Q: The target is the NUMOD4 domain-containing protein from Paenibacillus ehimensis.

Target sequence: MNGENEIWRDIRGFENKYQISSYGRVRRIEGYDQVRRKSGLLFLRPRKGRVLKGCKHTGGYLTVQLGRGGRRYIHRLVAEAFIPNPLGKPSVNHKDGCKENNSVENLEWATYSENQLHAKETGLTPLGEAHPQSKLSNIDVQFIREHYRPFDPVLGAKALGNRFGVAKSIISRIANGTRRVRA

Starting binder: MKKGPREYYLNYDPEEKLYYLFDEDGDLLGIFPTKKSAKEFFEKIKEQYENPDDVELYIQIFKPQ

In silico complex, binder last:
Amino acid sequence: MNGENEIWRDIRGFENKYQISSYGRVRRIEGYDQVRRKSGLLFLRPRKGRVLKGCKHTGGYLTVQLGRGGRRYIHRLVAEAFIPNPLGKPSVNHKDGCKENNSVENLEWATYSENQLHAKETGLTPLGEAHPQSKLSNIDVQFIREHYRPFDPVLGAKALGNRFGVAKSIISRIANGTRRVRA
Amino acid sequence: MKKGPREYYLNYDPEEKLYYLFDEDGDLLGIFPTKKSAKEFFEKIKEQYENPDDVELYIQIFKPQ
Repeated sequence: MNGENEIWRDIRGFENKYQISSYGRVRRIEGYDQVRRKSGLLFLRPRKGRVLKGCKHTGGYLTVQLGRGGRRYIHRLVAEAFIPNPLGKPSVNHKDGCKENNSVENLEWATYSENQLHAKETGLTPLGEAHPQSKLSNIDVQFIREHYRPFDPVLGAKALGNRFGVAKSIISRIANGTRRVRA
Repeated sequence: MKKGPREYYLNYDPEEKLYYLFDEDGDLLGIFPTKKSAKEFFEKIKEQYENPDDVELYIQIFKPQ
């Protein structure tokens, strides 16, 4: 989905309480929670709406705390809400290798074998961390910056990533360094 | 002094072996190596409330799925 507008859907099991967006944001909906006091009486506690912050897992994935419902992976919430899974695949893959990019167009259902193959091809572990064993020389970095062409079959991020043995997201960061905070 | 009721969540990650303390807004307040250290920190939070009996802690286990 090449959407310019953010779409929100209820998170399954949290209808009218938590929603997930096509951009990977989670919000709590204003309303009331029923709370049983120690006396046994029911009390309606007001709940303010807000967009929730995420919390990064050690593997680099973003998570969110859904109150008593516990902690959830944001990329899975997006895929479950927006991407059909007729084959029942168990995991969700980030197409660009950037685990913070939870936009629906960057996500796909995958098997463990498909995720492991994708991580090997992009220079990432199954946990989403970049391996330090793939070092680019100064000459390599200069080549990438001078010749990178988006979506080009020879000079694009995928092709250059394959050529230099690094994830395509690393190529993109190198090529776009003047438009982002330098790493 | 703060007023309740308020809920807090101590989420244990068995893979990392770390405890994550969240407030009811979902904001991370701290990460702790033991349940004891997390609960000690939570006791300091309770001291900020007029009625600590209105402040609850839910202990949870993070499931990857």

A: The structures and binding outcomes here are all computer predictions, not measurements.

Q: Does the binder variant p.Glu7Asp + p.Tyr9Thr show enhanced affinity over the starting design, our template?

A: No, predicted affinity is greatly diminished, and no reliable pose emerges. In the template's first strand, Glu7 forms salt bridges with target Arg45 and Arg68, while Tyr9 lies against target Gln65, Gly67 and Arg68. Either shorter side chain may fall out of reach.

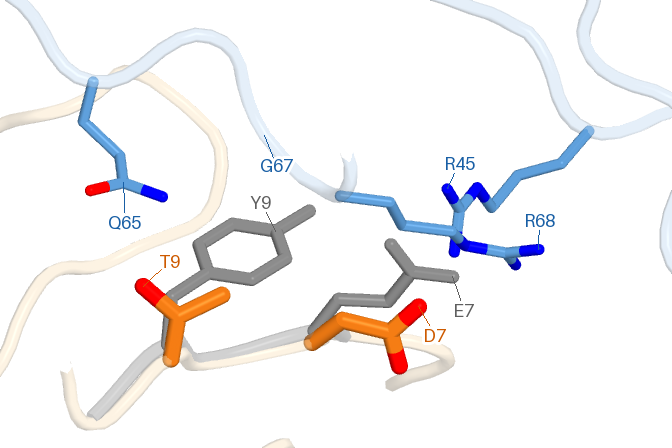
Replacements p.Glu7Asp + p.Tyr9Thr overlaid on the template's pose near target Arg45, Gln65 and Arg68, with old side chains gray, new ones orange and target residues blue. In every panel, a dashed line is a polar contact in that particular model; the discussion ignores those that don't recur across predictions.

Q: With p.Asp25Ala, is binding tightened or loosened?

A: Greatly loosened, by the look of the prediction, with no dependable pose. Loop residue Asp25 pairs with target Arg28 and rests against Arg50. Alanine has no charge, which probably removes an anchor.

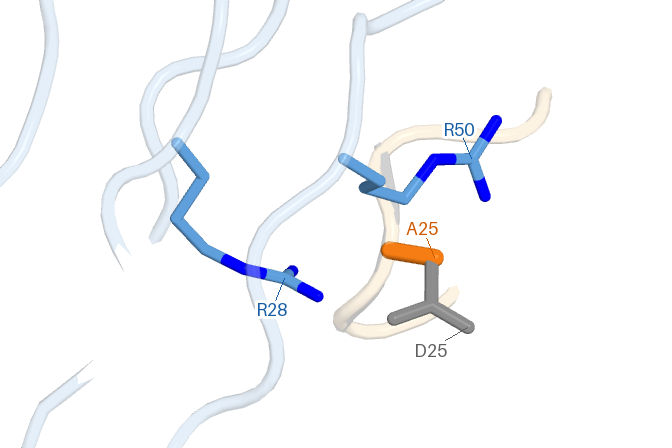
Replacement p.Asp25Ala overlaid near target Arg28 and Arg50.

Q: I'm worried p.Gln60Asn might wreck binding. Should I be?

A: No, it is predicted to enhance it, and this becomes the template. In the fourth strand, Gln60 hydrogen-bonds to target Gln65 and the backbone of Gly67 and Arg68; the shorter asparagine keeps only the Arg68 bond. Elsewhere, binder Pro5 gains contact with target Phe43, and binder Asp53 with target Lys38. The contacts don't clearly explain the gain.

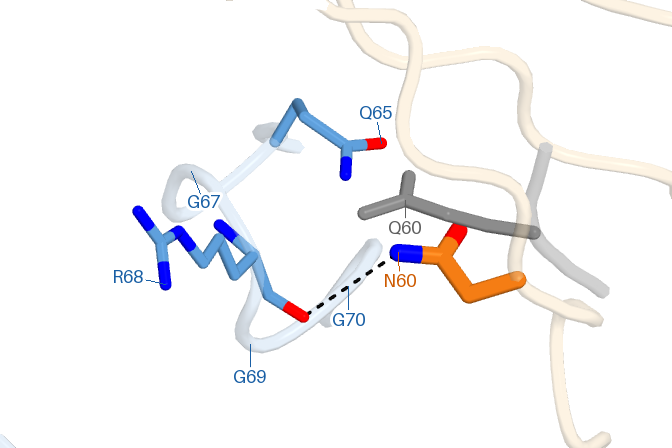
Replacement p.Gln60Asn beside target Gln65, Gly67 and Arg68.

Q: Should I expect p.Asp54Glu to leave binding intact, or change it?

A: Expect it to stay about the same, so the template stands. Either acid in this loop forms a salt bridge with target Arg37, though glutamate loses aspartate's packing against it.

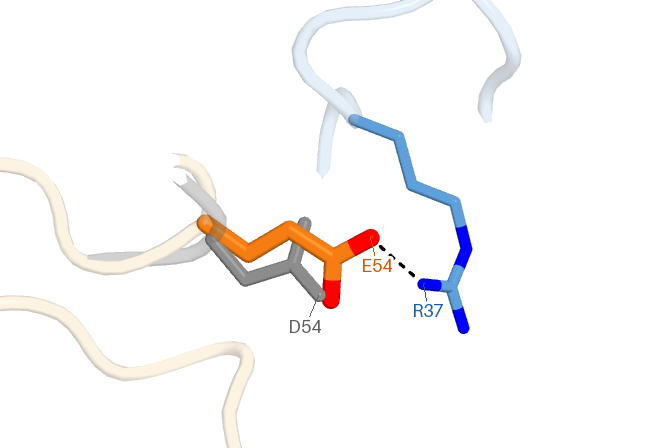
Replacement p.Asp54Glu beside target Arg37.

Q: Does p.Glu16Gln + p.Asp25Tyr enhance affinity over the template?

A: No, it is sharply diminished in the prediction. Loop residue Glu16 gives up target His57 and its hydrogen bonds to Thr58, and position 25 gives up its salt bridge with target Arg28. The binder docks differently, with Gln16 against target Lys120 and Tyr25 against target Tyr73 and Arg76. These acids may help set its orientation.

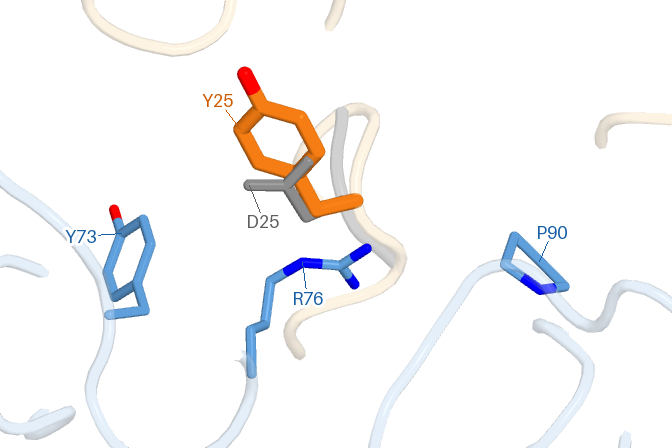
Replacement p.Asp25Tyr in the new pose, beside target Tyr73 and Arg76.

Q: Does p.Tyr20Gln + p.Tyr58Thr tighten or loosen binding?

A: The prediction is much looser, without a trustworthy pose. Tyr20, in the second strand, covers target Cys55 and Arg71. Tyr58, in the fourth, packs against and hydrogen-bonds to target Arg68. Aromatic rings suit arginine's flat, charged end, and losing either could be responsible.

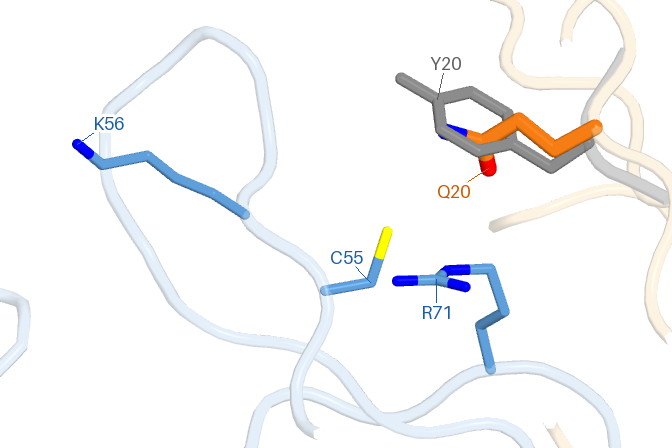
Replacement p.Tyr20Gln near target Cys55 and Arg71.

Q: Should I worry about p.Tyr20Ile + p.Glu24Asp?

A: Yes, binding is predicted to worsen. Loop residue Asp24 keeps glutamate's salt bridge with target Arg45 and backbone hydrogen bond to Arg28. Ile20, however, leaves target Cys55 and only grazes Arg71, which binder Phe22 also releases. Binder Asn60 gains contact with target Gly70, but the lost packing probably outweighs that.

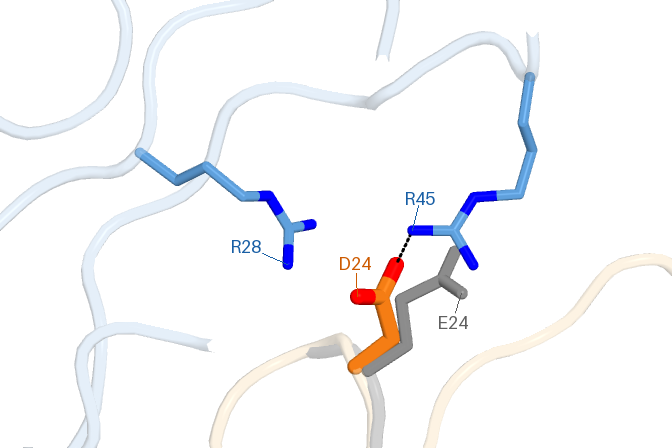
Replacement p.Glu24Asp beside target Arg28 and Arg45.

Q: Would p.Tyr9Ala + p.Tyr58Glu leave binding intact, or change it?

A: Change it, much for the worse, the prediction says. Ala9 retains target Gln65 but loses Gly67 and Arg68, while Glu58 trades tyrosine's hydrogen bond to target Arg68 for a salt bridge. The pose shifts, and binder Phe62 leaves target Thr63. Added charge apparently cannot make up for the missing rings.

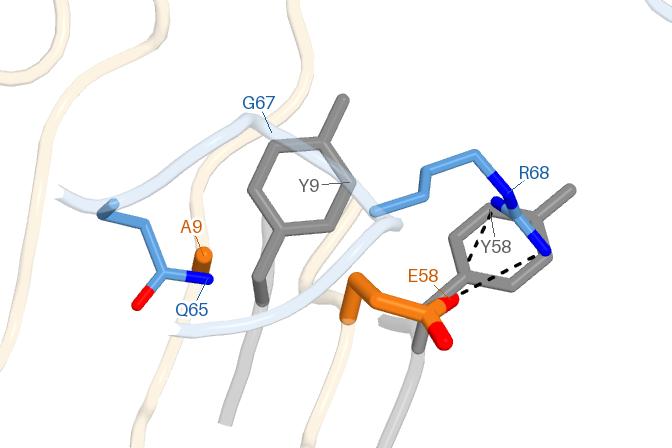
Replacements p.Tyr9Ala + p.Tyr58Glu near target Gln65, Gly67 and Arg68.

Q: Does the p.Asn60Arg design show enhanced affinity?

A: No, computed affinity falls steeply. Arginine keeps the hydrogen bond to target Arg68's backbone and adds packing on Gly70, but the pose shifts. A long, positive side chain may sit poorly on this arginine-rich surface.

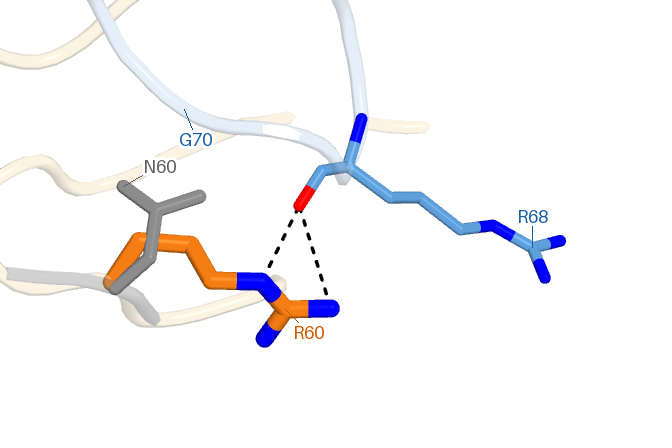
Replacement p.Asn60Arg beside target Arg68 and Gly70.

Q: With p.Phe22Trp + p.Asp53Glu, is binding tightened or loosened?

A: Tightened, going by the prediction, making this the template. In the second strand, Trp22 keeps target Cys55 and Gln65, trades Arg71 for Gly54, and hydrogen-bonds to Gln65, which phenylalanine's ring cannot do. Loop residue Glu53 touches target Lys38, as aspartate does. Binder Asn60 loses its hydrogen bond, and binder Glu24 nears the like-charged target Asp33. Tryptophan is the likelier contributor, though it isn't tested alone.

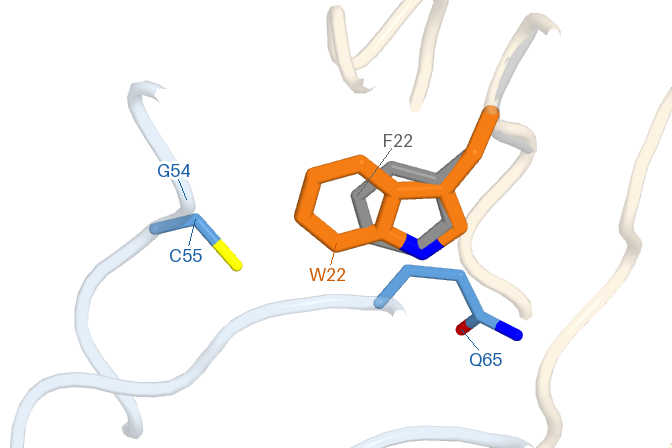
Replacement p.Phe22Trp beside target Gly54, Cys55 and Gln65.

Q: Might p.Asp25Arg + p.Phe62Trp wreck binding?

A: Yes, it is predicted to worsen badly, and the pose shifts. Arg25 still touches target Arg28 and Arg50, but puts like charge where the salt bridge was. In its loop, Trp62 keeps target Thr63, Arg71 and Tyr73 but loses His57. The charge reversal is suspect, since alanine at 25 also fares poorly.

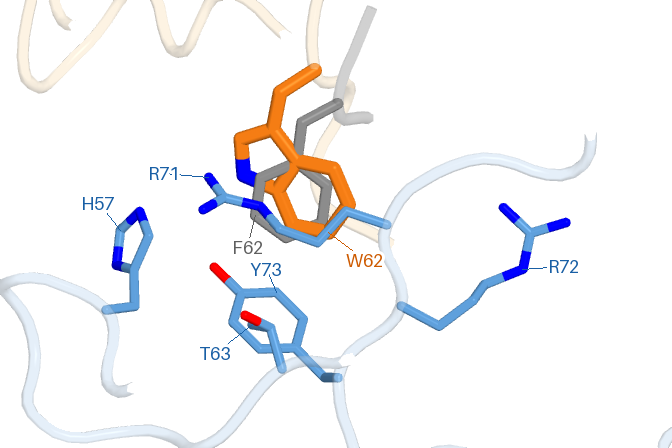
Replacement p.Phe62Trp near target His57, Thr63, Arg71 and Tyr73.

Q: Should I expect p.Asn11Arg + p.Gln65Glu to change binding?

A: Yes, expect a large change for the worse, with no credible pose. First-strand Asn11 rests against target Arg71, which could repel an arginine. The binder's terminal Gln65 hydrogen-bonds to target Tyr112 in the template, and replacing it may also contribute.

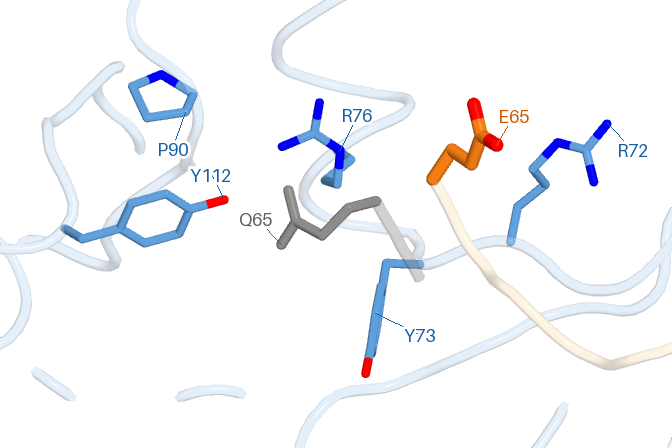
Replacement p.Gln65Glu overlaid near target Arg76, Pro90 and Tyr112.

Q: Is affinity enhanced with p.Glu16Lys + p.Glu24Lys?

A: No, it is predicted to drop heavily, and the pose becomes uncertain. Glu16 hydrogen-bonds to target Thr58, and Glu24 pairs with target Arg45. Lysine at 24 might suit nearby target Asp33, but reversing both charges probably forfeits far more.

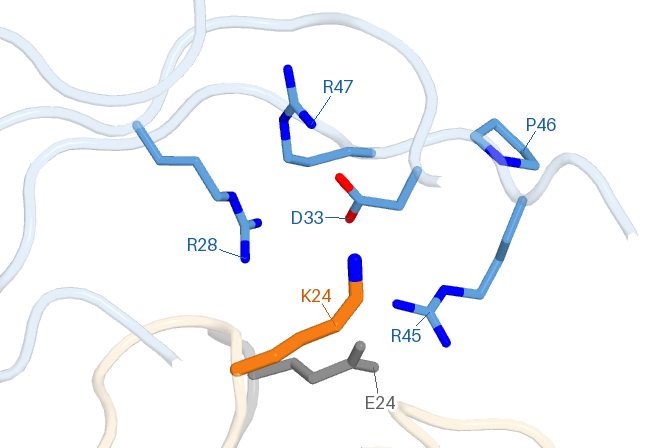
Replacement p.Glu24Lys overlaid near target Arg28, Asp33 and Arg45.

Q: Is binding tighter or looser with p.Tyr20Phe?

A: Looser, as modelled. Phenylalanine keeps target Cys55 but loses Arg71. Only the hydroxyl is removed, suggesting that tyrosine's polar tip helps engage that arginine.

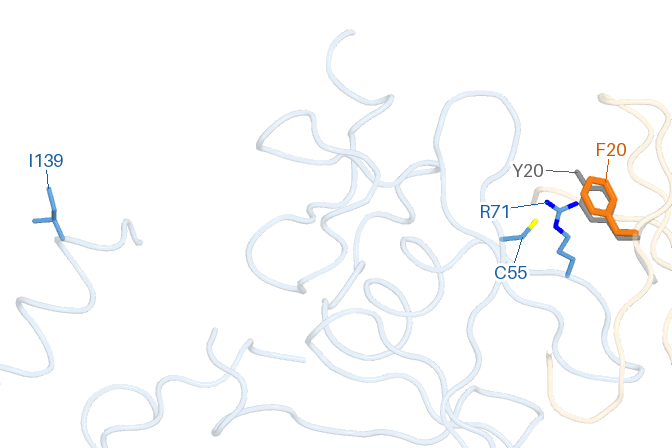
Replacement p.Tyr20Phe near target Cys55 and Arg71.

Q: I'm worried about p.Asn51Glu + p.Asp54Glu. Should I be?

A: No, predicted binding improves, and this becomes the template. Loop residue Asn51 has no stable target contact, whereas Glu51 forms a salt bridge with target Arg37. Glu54 gives up that pairing, packs against target Arg37 and Lys38, and hydrogen-bonds to Lys38's backbone. Binder Glu53 leaves target Lys38, and binder Glu24 no longer crowds target Asp33. Since p.Asp54Glu alone is neutral in an earlier template, Glu51 or the combination probably accounts for the gain.

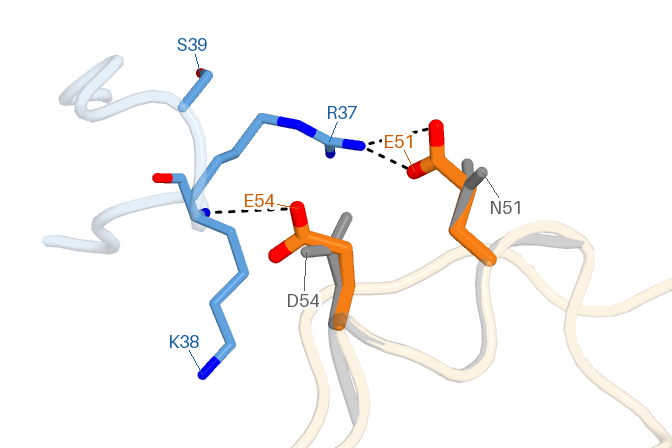
Replacements p.Asn51Glu + p.Asp54Glu beside target Arg37 and Lys38.

Q: Will p.Tyr20Leu + p.Gln65Asp leave binding intact, or change it?

A: Change it for the worse, by prediction. Leu20 only brushes target Cys55 and Arg71, and binder Asp65 loses glutamine's faint contact with target Arg76 and Pro90. Binder Pro5 also leaves target Phe43. Losing Tyr20 seems the likelier cause, consistent with its other replacements.

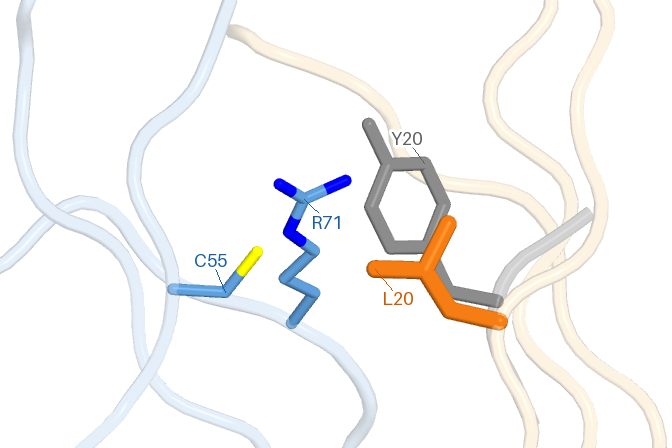
Replacement p.Tyr20Leu near target Cys55 and Arg71.

Q: Which design is best overall?

A: The one carrying p.Phe22Trp + p.Asn51Glu + p.Asp53Glu + p.Asp54Glu + p.Gln60Asn. It is predicted to bind far better than the start, with a confidently modelled interface.

Final binder: MKKGPREYYLNYDPEEKLYYLWDEDGDLLGIFPTKKSAKEFFEKIKEQYEEPEEVELYINIFKPQ

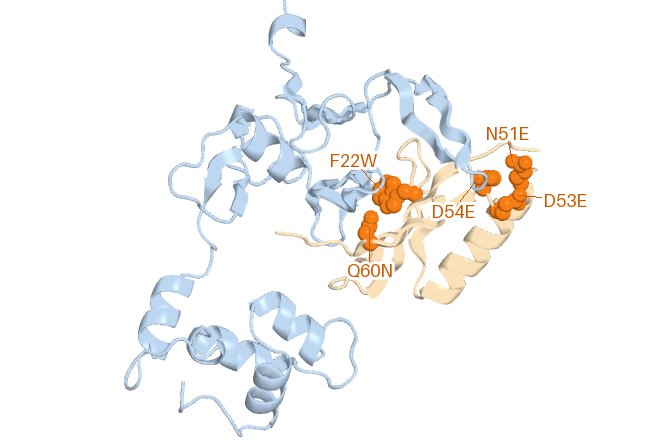
The final complex, with the target pale blue, the binder pale orange and side chains differing from the start as orange spheres.

Q: What does this target want from a binder?

A: The predictions favor acids facing its many basic residues: binder Asp25 at target Arg28, Glu7 at Arg68, Glu24 at Arg45 and Glu51 at Arg37. Binder Glu16 adds hydrogen bonds to target Thr58. Binder Asp13, Asp27 and Glu56 also form salt bridges, but are untested.

They also favor aromatic cover: binder Tyr20 on target Cys55 and Arg71, Trp22 on Cys55 and Gln65, Tyr9 and Tyr58 around Arg68, and Phe62 by His57 and Tyr73. At binder position 60, compact, neutral asparagine does best.

They disfavor added positive charge, removing Asp25's acid, and shrinking the interface tyrosines, even by a hydroxyl at position 20. The evidence is firmest at binder positions 20, 25 and 60, where single replacements isolate the effect.